The starting design is a helical minibinder of 91 residues, set against a patch of loops on a DUF1540 domain-containing protein from Eubacteriales.

Target sequence: MTSLQCDVKNCANFRDGCCCRPSIQVEGCTARGCDQTYCSSFQEKDGAFSNSCSCSVPNTALEIRCTAGNCVHQKNNACTASMISVCGSTACRKDETECASFSLN

Starting binder sequence: SLLEENQKEFVIKIMNSEHFKMNVEEIFEEKRRNGLSEEEVREKLIDAFRVLLRKRMHVFFKKYNMESLSSEEKQELVSMQMEIFKELFLN

Predicted complex (target, then binder):
């Protein structure tokens, strides 16, 4: 379980700096920097089907699955960091997000 | 203005990034192989930059203490930086 800070306001799963999902997937199997990662669980907000998270506390712990094998925090397709940040406050597509906590091994 | 200079500096940093340079190479390879028009190449370059800009804007907002701006204000800054990119790279 990893604490998540997320600023991706256009994601349907976003609520007050946290994520309504029990788990997310970060992609970046060949990444050598943050800008080559993204949250593949991003779902564009749609006025008809907005998810509503009842989370009132920022930093909800989640399962973080991750393919970024070059990251020091990744082991066995999972994140081992205690806390990560996912960023993309102006994102409209999943590839406009990134894991800002990526650290090249 | 100071803001305009800060935006220009940020745009140039993205233009010089390894990720954007790879995107440019891929687009021109596609042009050679598939015969893309100049307009198609221009559209692909704009899209490639827009994706990276929107992905990296959190760095800009944090650096200049702009994290509290409204969503509308943040989108305006993105639009301004897109125009700077077009002027610097595509002219």
């Amino acid at each position: 379980m990893t604490s998540l800070q997320c600023d991706v306001k256009n994601c349907a799963n976003f609520r007050d700096g946290c994520c309504c999902r029990p788990s997310i997937q970060v992609e970046g199997c060949t990444a050598r920097g943050c800008d080559q990662t993204y949250c593949s669980s991003f779902q564009e907000k749609d006025g008809a089907f907005s998810n509503s998270c009842s989370c009132s506390v920022p930093n909800t712990a989640l399962e973080i699955r991750c393919t970024a094998g070059n990251c020091v925090h990744q082991k066995n397709n999972a994140c081992t960091a205690s806390m990560i940040s996912v960023c993309g406050s102006t994102a409209c597509r999943k590839d406009e997000t990134e894991c800002a906590s990526f650290s090249l091994n | 203005s100071l803001l305009e200079e800060n935006q220009k500096e940020f745009v140039i940093k993205i233009m010089n990034s390894e990720h954007f340079k790879m995107n440019v190479e891929e687009i021109f390879e596609e042009k050679r192989r598939n015969g893309l028009s100049e307009e198609e190449v221009r559209e692909k370059l704009i899209d490639a930059f827009r994706v990276l800009l929107r992905k990296r804007m959190h760095v800009f907002f944090k650096k200049y203490n702009m994290e509290s701006l409204s969503s509308e204000e943040k989108q305006e800054l993105v639009s301004m930086q897109m125009e700077i990119f077009k002027e610097l790279f595509l002219n």

All structures and binding outcomes here are computed estimates, and none has been measured.

The binder meets the target mainly through helix 3. Its Lys55 hydrogen-bonds to the backbone of target Asp35, Thr37, Asp95 and Thr97, while Arg54 bonds to target Thr90. Binder Arg56 forms a salt bridge with target Glu98, and His58 hydrogen-bonds to the same glutamate and rests against target Cys87. Asp47, Val51 and Phe61 complete this face of the helix. From helix 2, binder His19 bonds to the backbone of target Asp35 and lies against Gln36, and from helix 4, Val78 leans on target Thr90. This design is the current lead until a mutant outranks it, and all replacements are in the binder.

The first mutant, p.Asp47Gln/p.Lys74Phe, ranks far lower than the current lead. Asp47 forms a salt bridge with target Arg93, which a neutral glutamine cannot keep. Lys74, on helix 4, sits near the like charge of target Lys9, and phenylalanine removes that repulsion at the price of a bulky hydrophobic ring. The mutant has no reliable modelled placement, so its new contacts are unknown and neither replacement can be singled out.

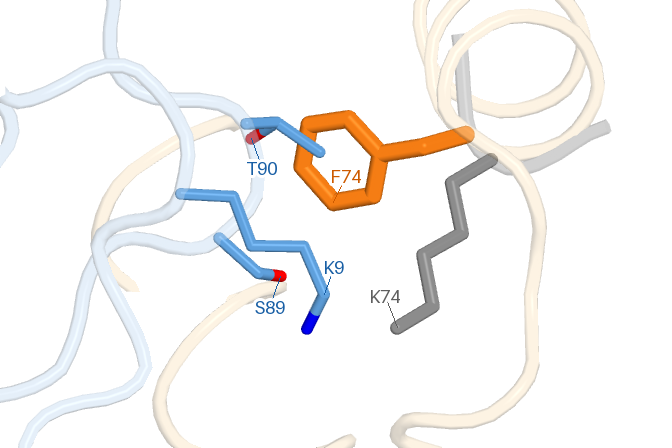
Here p.Lys74Phe is laid onto the lead's pose near target Lys9, Ser89 and Thr90, with the old side chain gray, the new one orange and target residues blue. Dashes in these pictures mark polar contacts in a single prediction; the description keeps to bonds found in a majority of the models.

With p.Phe61Leu/p.Lys74Thr, predicted binding is weaker. The ring of Phe61, on helix 3, lies against target Thr90, and leucine offers a smaller surface with no flat face. Threonine clears the charge beside target Lys9, but any benefit does not show in this pair, whose position on the target is uncertain.

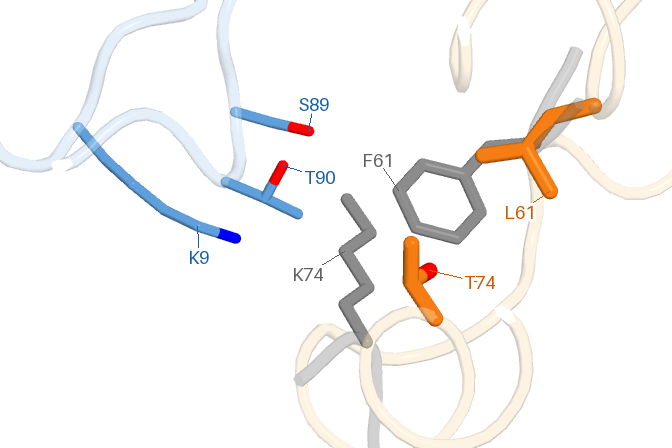
The replacements p.Phe61Leu/p.Lys74Thr are shown with target Lys9, Ser89 and Thr90.

The single replacement p.Lys55Arg is predicted to bind much more weakly. Besides its backbone hydrogen bonds, Lys55 fits against target Asp35, Glu96, Thr97 and Glu98. Arginine keeps the positive charge, yet no convincing complex emerges. A compact ammonium group can sit among converging backbone carbonyls, and the broad, flat guanidinium of arginine probably cannot match that geometry.

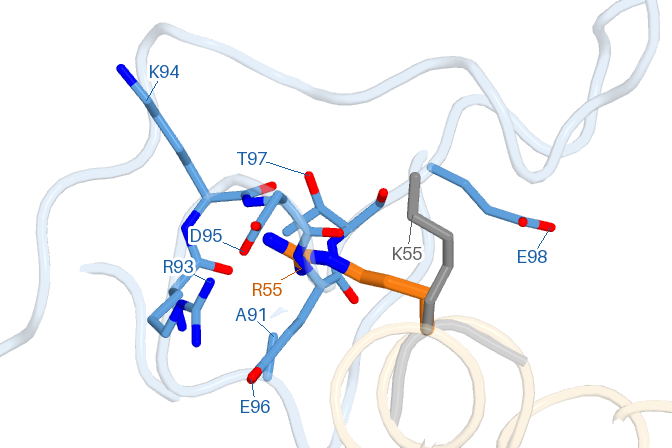
The p.Lys55Arg side chain is overlaid on the lead's pose beside target Asp95, Glu96, Thr97 and Glu98.

Combining it with a second replacement, as p.Lys55Arg/p.Phe61Tyr, gives a mutant that ranks far lower than the lead. Tyrosine retains the ring that meets target Thr90 and adds a hydroxyl, but the binding mode stays unresolved. Since Arg55 alone causes a large drop, this says little about Tyr61, except that it brings no rescue.

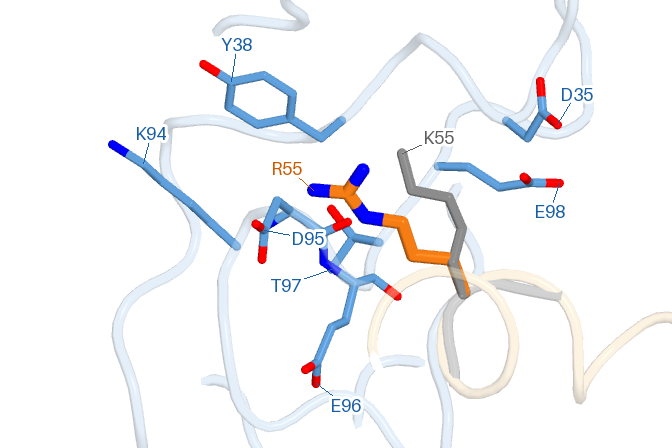
From this pair, p.Lys55Arg is placed on the lead's pose with target Asp35, Tyr38 and Lys94 to Glu98.

For p.Met22Phe/p.Arg54Lys, predicted binding is much weaker. Met22, on helix 2, only grazes target Gln36, and phenylalanine puts a rigid ring in place of its flexible chain. Arg54 is more involved, hydrogen-bonding with target Thr90 through backbone atoms and lying along Glu96. Lysine's shorter reach may disturb that arrangement, though this pair has no dependable pose and does not separate the two effects.

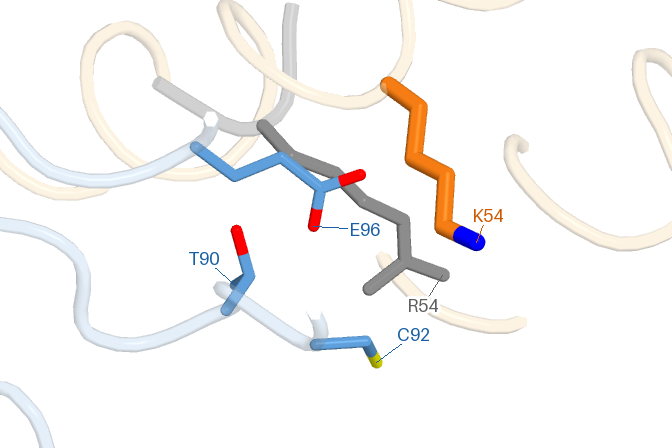
The p.Arg54Lys replacement is superimposed on the lead's pose near target Thr90, Cys92 and Glu96.

The mutant p.Val51Ala/p.Phe89Tyr ranks far lower. Val51 nestles against target Asp95 and Glu96, and alanine gives up the methyl groups that could fill this space. Phe89, on helix 4, has no consistent contact with the target. Lost packing at position 51 is the more direct explanation, but with no settled model of the complex, an effect of Tyr89 on the binder's fold remains possible.

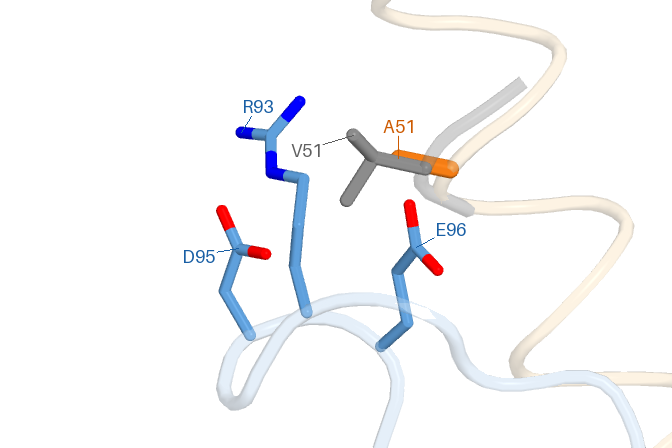
The p.Val51Ala side chain is drawn on the lead's pose with target Arg93, Asp95 and Glu96.

Next, p.Asp47Glu/p.Val51Leu is predicted to bind much more weakly. Both replacements preserve chemical character while lengthening the side chain. Glutamate could overshoot the salt bridge to target Arg93, and leucine could crowd target Asp95 and Glu96. The mutant cannot be placed with confidence, so either or both may be responsible.

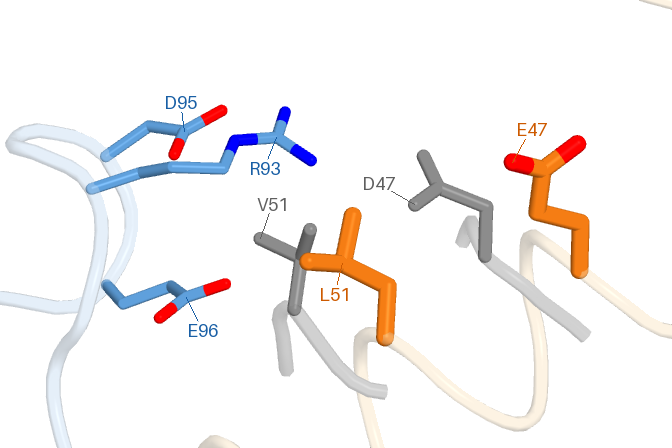
The pair p.Asp47Glu/p.Val51Leu is laid onto the lead's pose opposite target Arg93, Asp95 and Glu96.

On its own, p.Arg54Leu ranks lower than the current lead. Leucine keeps some aliphatic surface that might lie against target Glu96, but it has neither a charge nor a side-chain donor for the backbone of target Thr90. Its actual contacts are uncertain, and the loss of arginine's polar tip is a plausible cause.

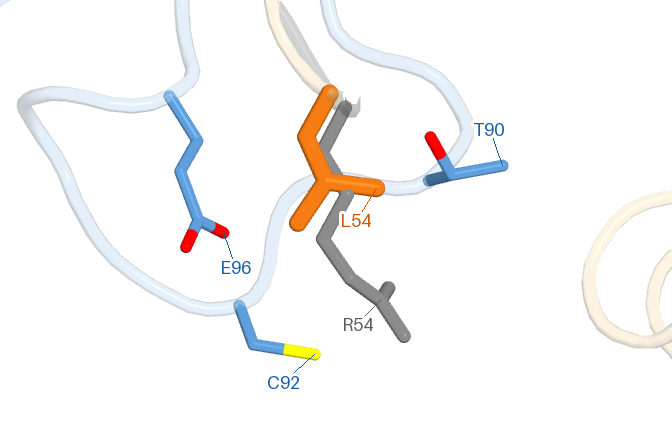
The p.Arg54Leu replacement is shown with target Thr90, Cys92 and Glu96.

For p.Arg54Leu/p.Phe61Tyr, predicted binding is far weaker than the lead's. Both original residues contact target Thr90, and the mutant has no trustworthy placement. The drop is larger than with Leu54 alone, which suggests that the added hydroxyl is a liability in this background, perhaps because it is buried without a partner.

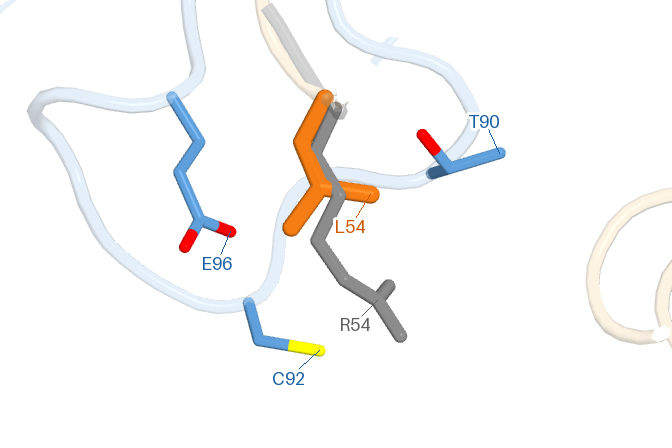
From this pair, p.Arg54Leu is overlaid on the lead's pose beside target Thr90, Cys92 and Glu96.

The pair p.Lys55Ile/p.Lys74Arg ranks far lower. Isoleucine is short, branched and nonpolar, so its side chain can supply none of the bonds that Lys55 makes to the target backbone. Arginine at position 74 leaves a positive charge near target Lys9. No clear pose results, and position 55 is the likelier cause, although the pair cannot prove it.

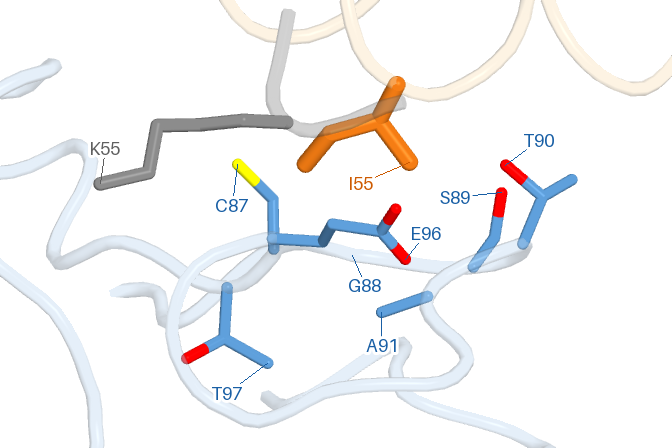
The p.Lys55Ile replacement is shown with target Cys87 to Ala91, Glu96 and Thr97.

With p.Val51Tyr alone, the binder is predicted to bind much more weakly. A large aromatic ring replaces the small side chain tucked against target Asp95 and Glu96, and the modelled interface becomes unreliable. Together with the alanine and leucine mutants, each of which has a second replacement, this suggests a space closely sized for valine.

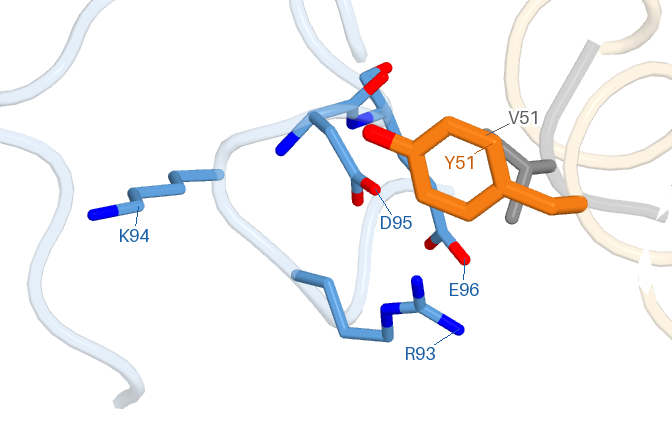
The p.Val51Tyr side chain is placed on the lead's pose against target Arg93, Lys94, Asp95 and Glu96.

Predicted binding is much weaker for p.Lys55His. Histidine can donate hydrogen bonds, but it is shorter, more rigid and mostly neutral, and it yields no well-defined complex. Arginine, isoleucine and histidine all fit one inference: the target backbone around Asp35, Thr37, Asp95 and Thr97 suits a small charged tip on a long, slender chain.

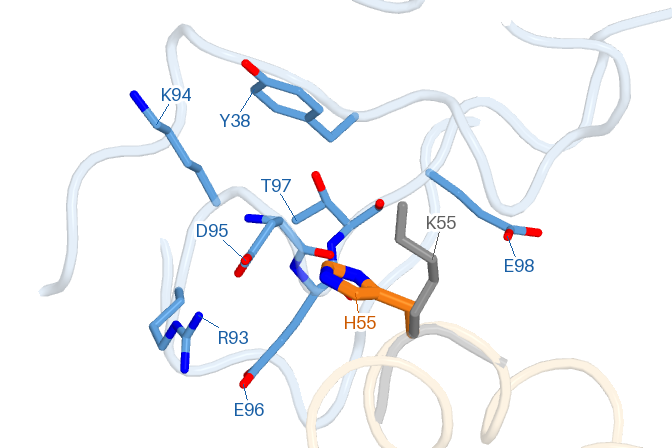
The p.Lys55His side chain is superimposed on the lead's pose with target Tyr38 and Arg93 to Glu98.

The mutant p.Gln75Glu ranks higher and becomes the current lead. Position 75, on helix 4, just brushes target Thr90, as either glutamine or glutamate, so the contacts do not explain the gain. The new negative charge might offset neighbouring binder Lys74 or steady the helix.

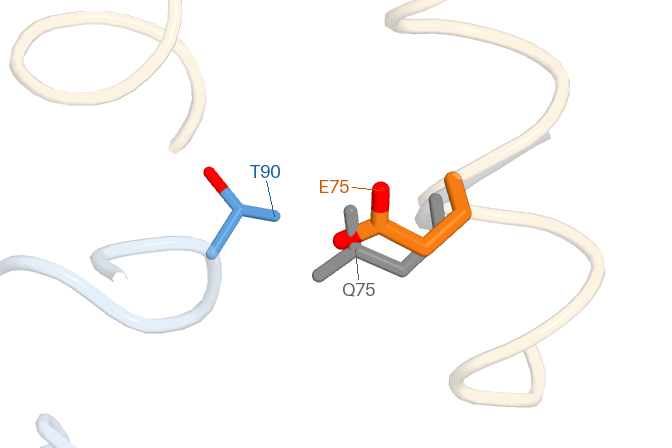
The p.Gln75Glu replacement is shown beside target Thr90.

On this Glu75 background, p.Arg54Lys is predicted to bind much more weakly. Lysine now stands alone, without Phe22, and the arrangement around target Thr90 and Glu96 is no longer confidently modelled. Positive charge is evidently not enough, and uncharged leucine cost less in the starting design. Arginine's length and flat, multiple-donor tip probably matter more than its charge.

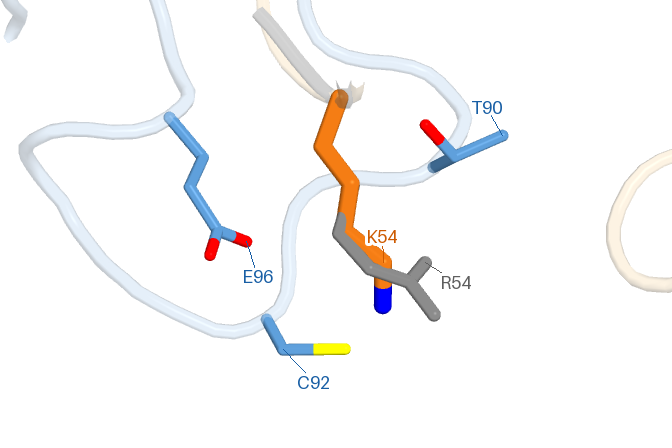
The p.Arg54Lys side chain is laid onto the Glu75 lead's pose near target Thr90, Cys92 and Glu96.

With p.Lys13Glu, predicted binding is much stronger, and the current lead now carries Glu13 and Glu75. Neither lysine nor glutamate at this helix 1 position makes a lasting contact with the target. The only change noted at the interface is that binder Lys55 stops packing against target Thr97, which does not account for the gain. The charge reversal may act indirectly, through the binder's own fold.

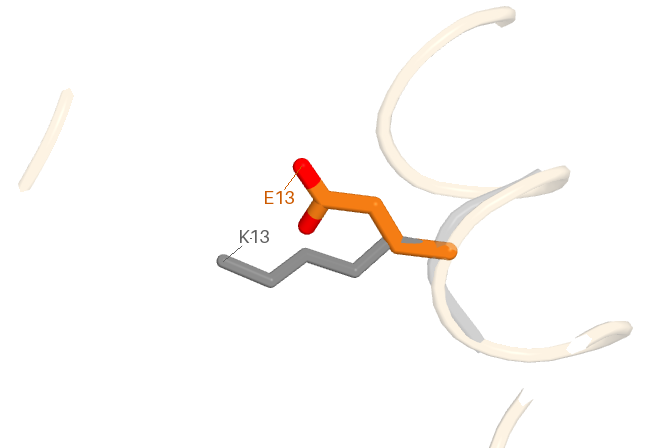
The p.Lys13Glu replacement is shown with no target residue near enough to draw.

Made on the lead with Glu13 and Glu75, p.Arg54Lys ranks far lower. Once more there is no secure pose to replace the contacts of Arg54 with target Thr90 and Glu96. The more favorable background does not appear to relax the preference for arginine.

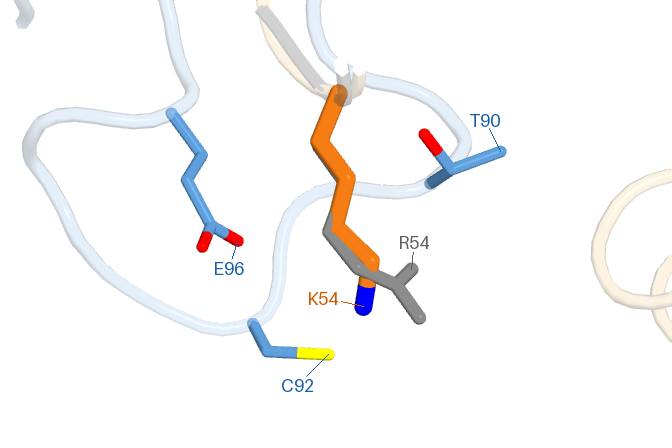
The p.Arg54Lys side chain is overlaid on the Glu13 and Glu75 lead's pose with target Thr90, Cys92 and Glu96.

The mutant p.Glu4Lys/p.Ser17Arg is predicted to bind more tightly, and both replacements are kept. Ser17, in the loop before helix 2, scarcely reaches target Asp35, whereas the longer, positive arginine forms a salt bridge with it. Binder Lys55 also regains its packing against target Thr97. Position 4, on helix 1, has no stable target contact before or after. The salt bridge is an appealing explanation, but no mutant separates Arg17 from Lys4.

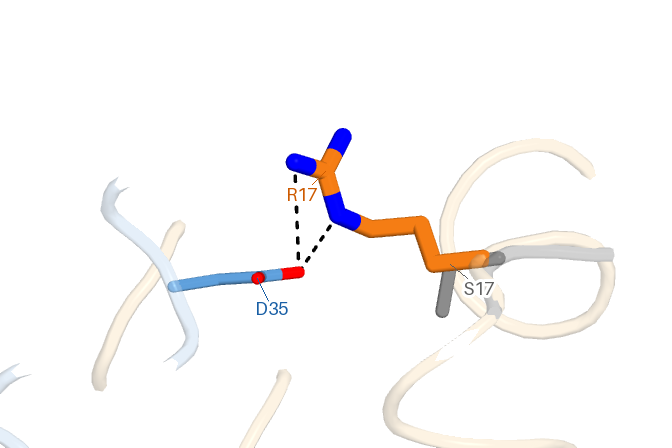
The p.Ser17Arg replacement is shown with target Asp35.

The best design overall is p.Glu4Lys/p.Lys13Glu/p.Ser17Arg/p.Gln75Glu, which ranks far higher than the start and has a confidently predicted interface. Helix 3 is unchanged in sequence, and its Leu52 now also rests against target Asp35.

Final binder sequence: SLLKENQKEFVIEIMNREHFKMNVEEIFEEKRRNGLSEEEVREKLIDAFRVLLRKRMHVFFKKYNMESLSSEEKEELVSMQMEIFKELFLN

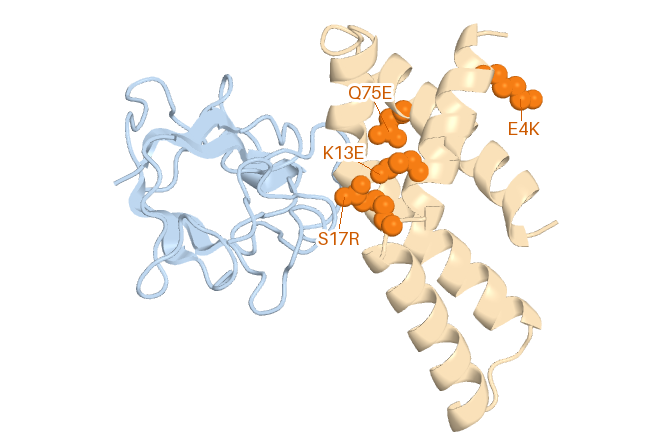
The whole final complex has the target pale blue, the binder pale orange and the side chains that differ from the start as orange spheres.

The predictions favor a binder that meets this target's loop backbone with closely fitted side chains from helix 3. They call for lysine at binder position 55, bonding to target Asp35, Thr37, Asp95 and Thr97, arginine at 54 for target Thr90 and Glu96, and a small, branched valine at 51. Evidence from paired replacements also supports keeping aspartate at 47, opposite target Arg93, and phenylalanine at 61, against target Thr90. Binder His19, Arg56, His58 and Val78 hold their places at the interface but are untested.

The predicted gains come from outside that helix: glutamates at binder positions 13 and 75, and an arginine at 17 that reaches target Asp35, introduced together with Lys4. The like-charge pairing of binder Lys74 and target Lys9 remains, and no mutant tests its removal alone. The predictions argue against added bulk at 51, uncharged side chains at 54 or 55, and swapping lysine and arginine at those two positions, where shape appears to matter even when charge is preserved.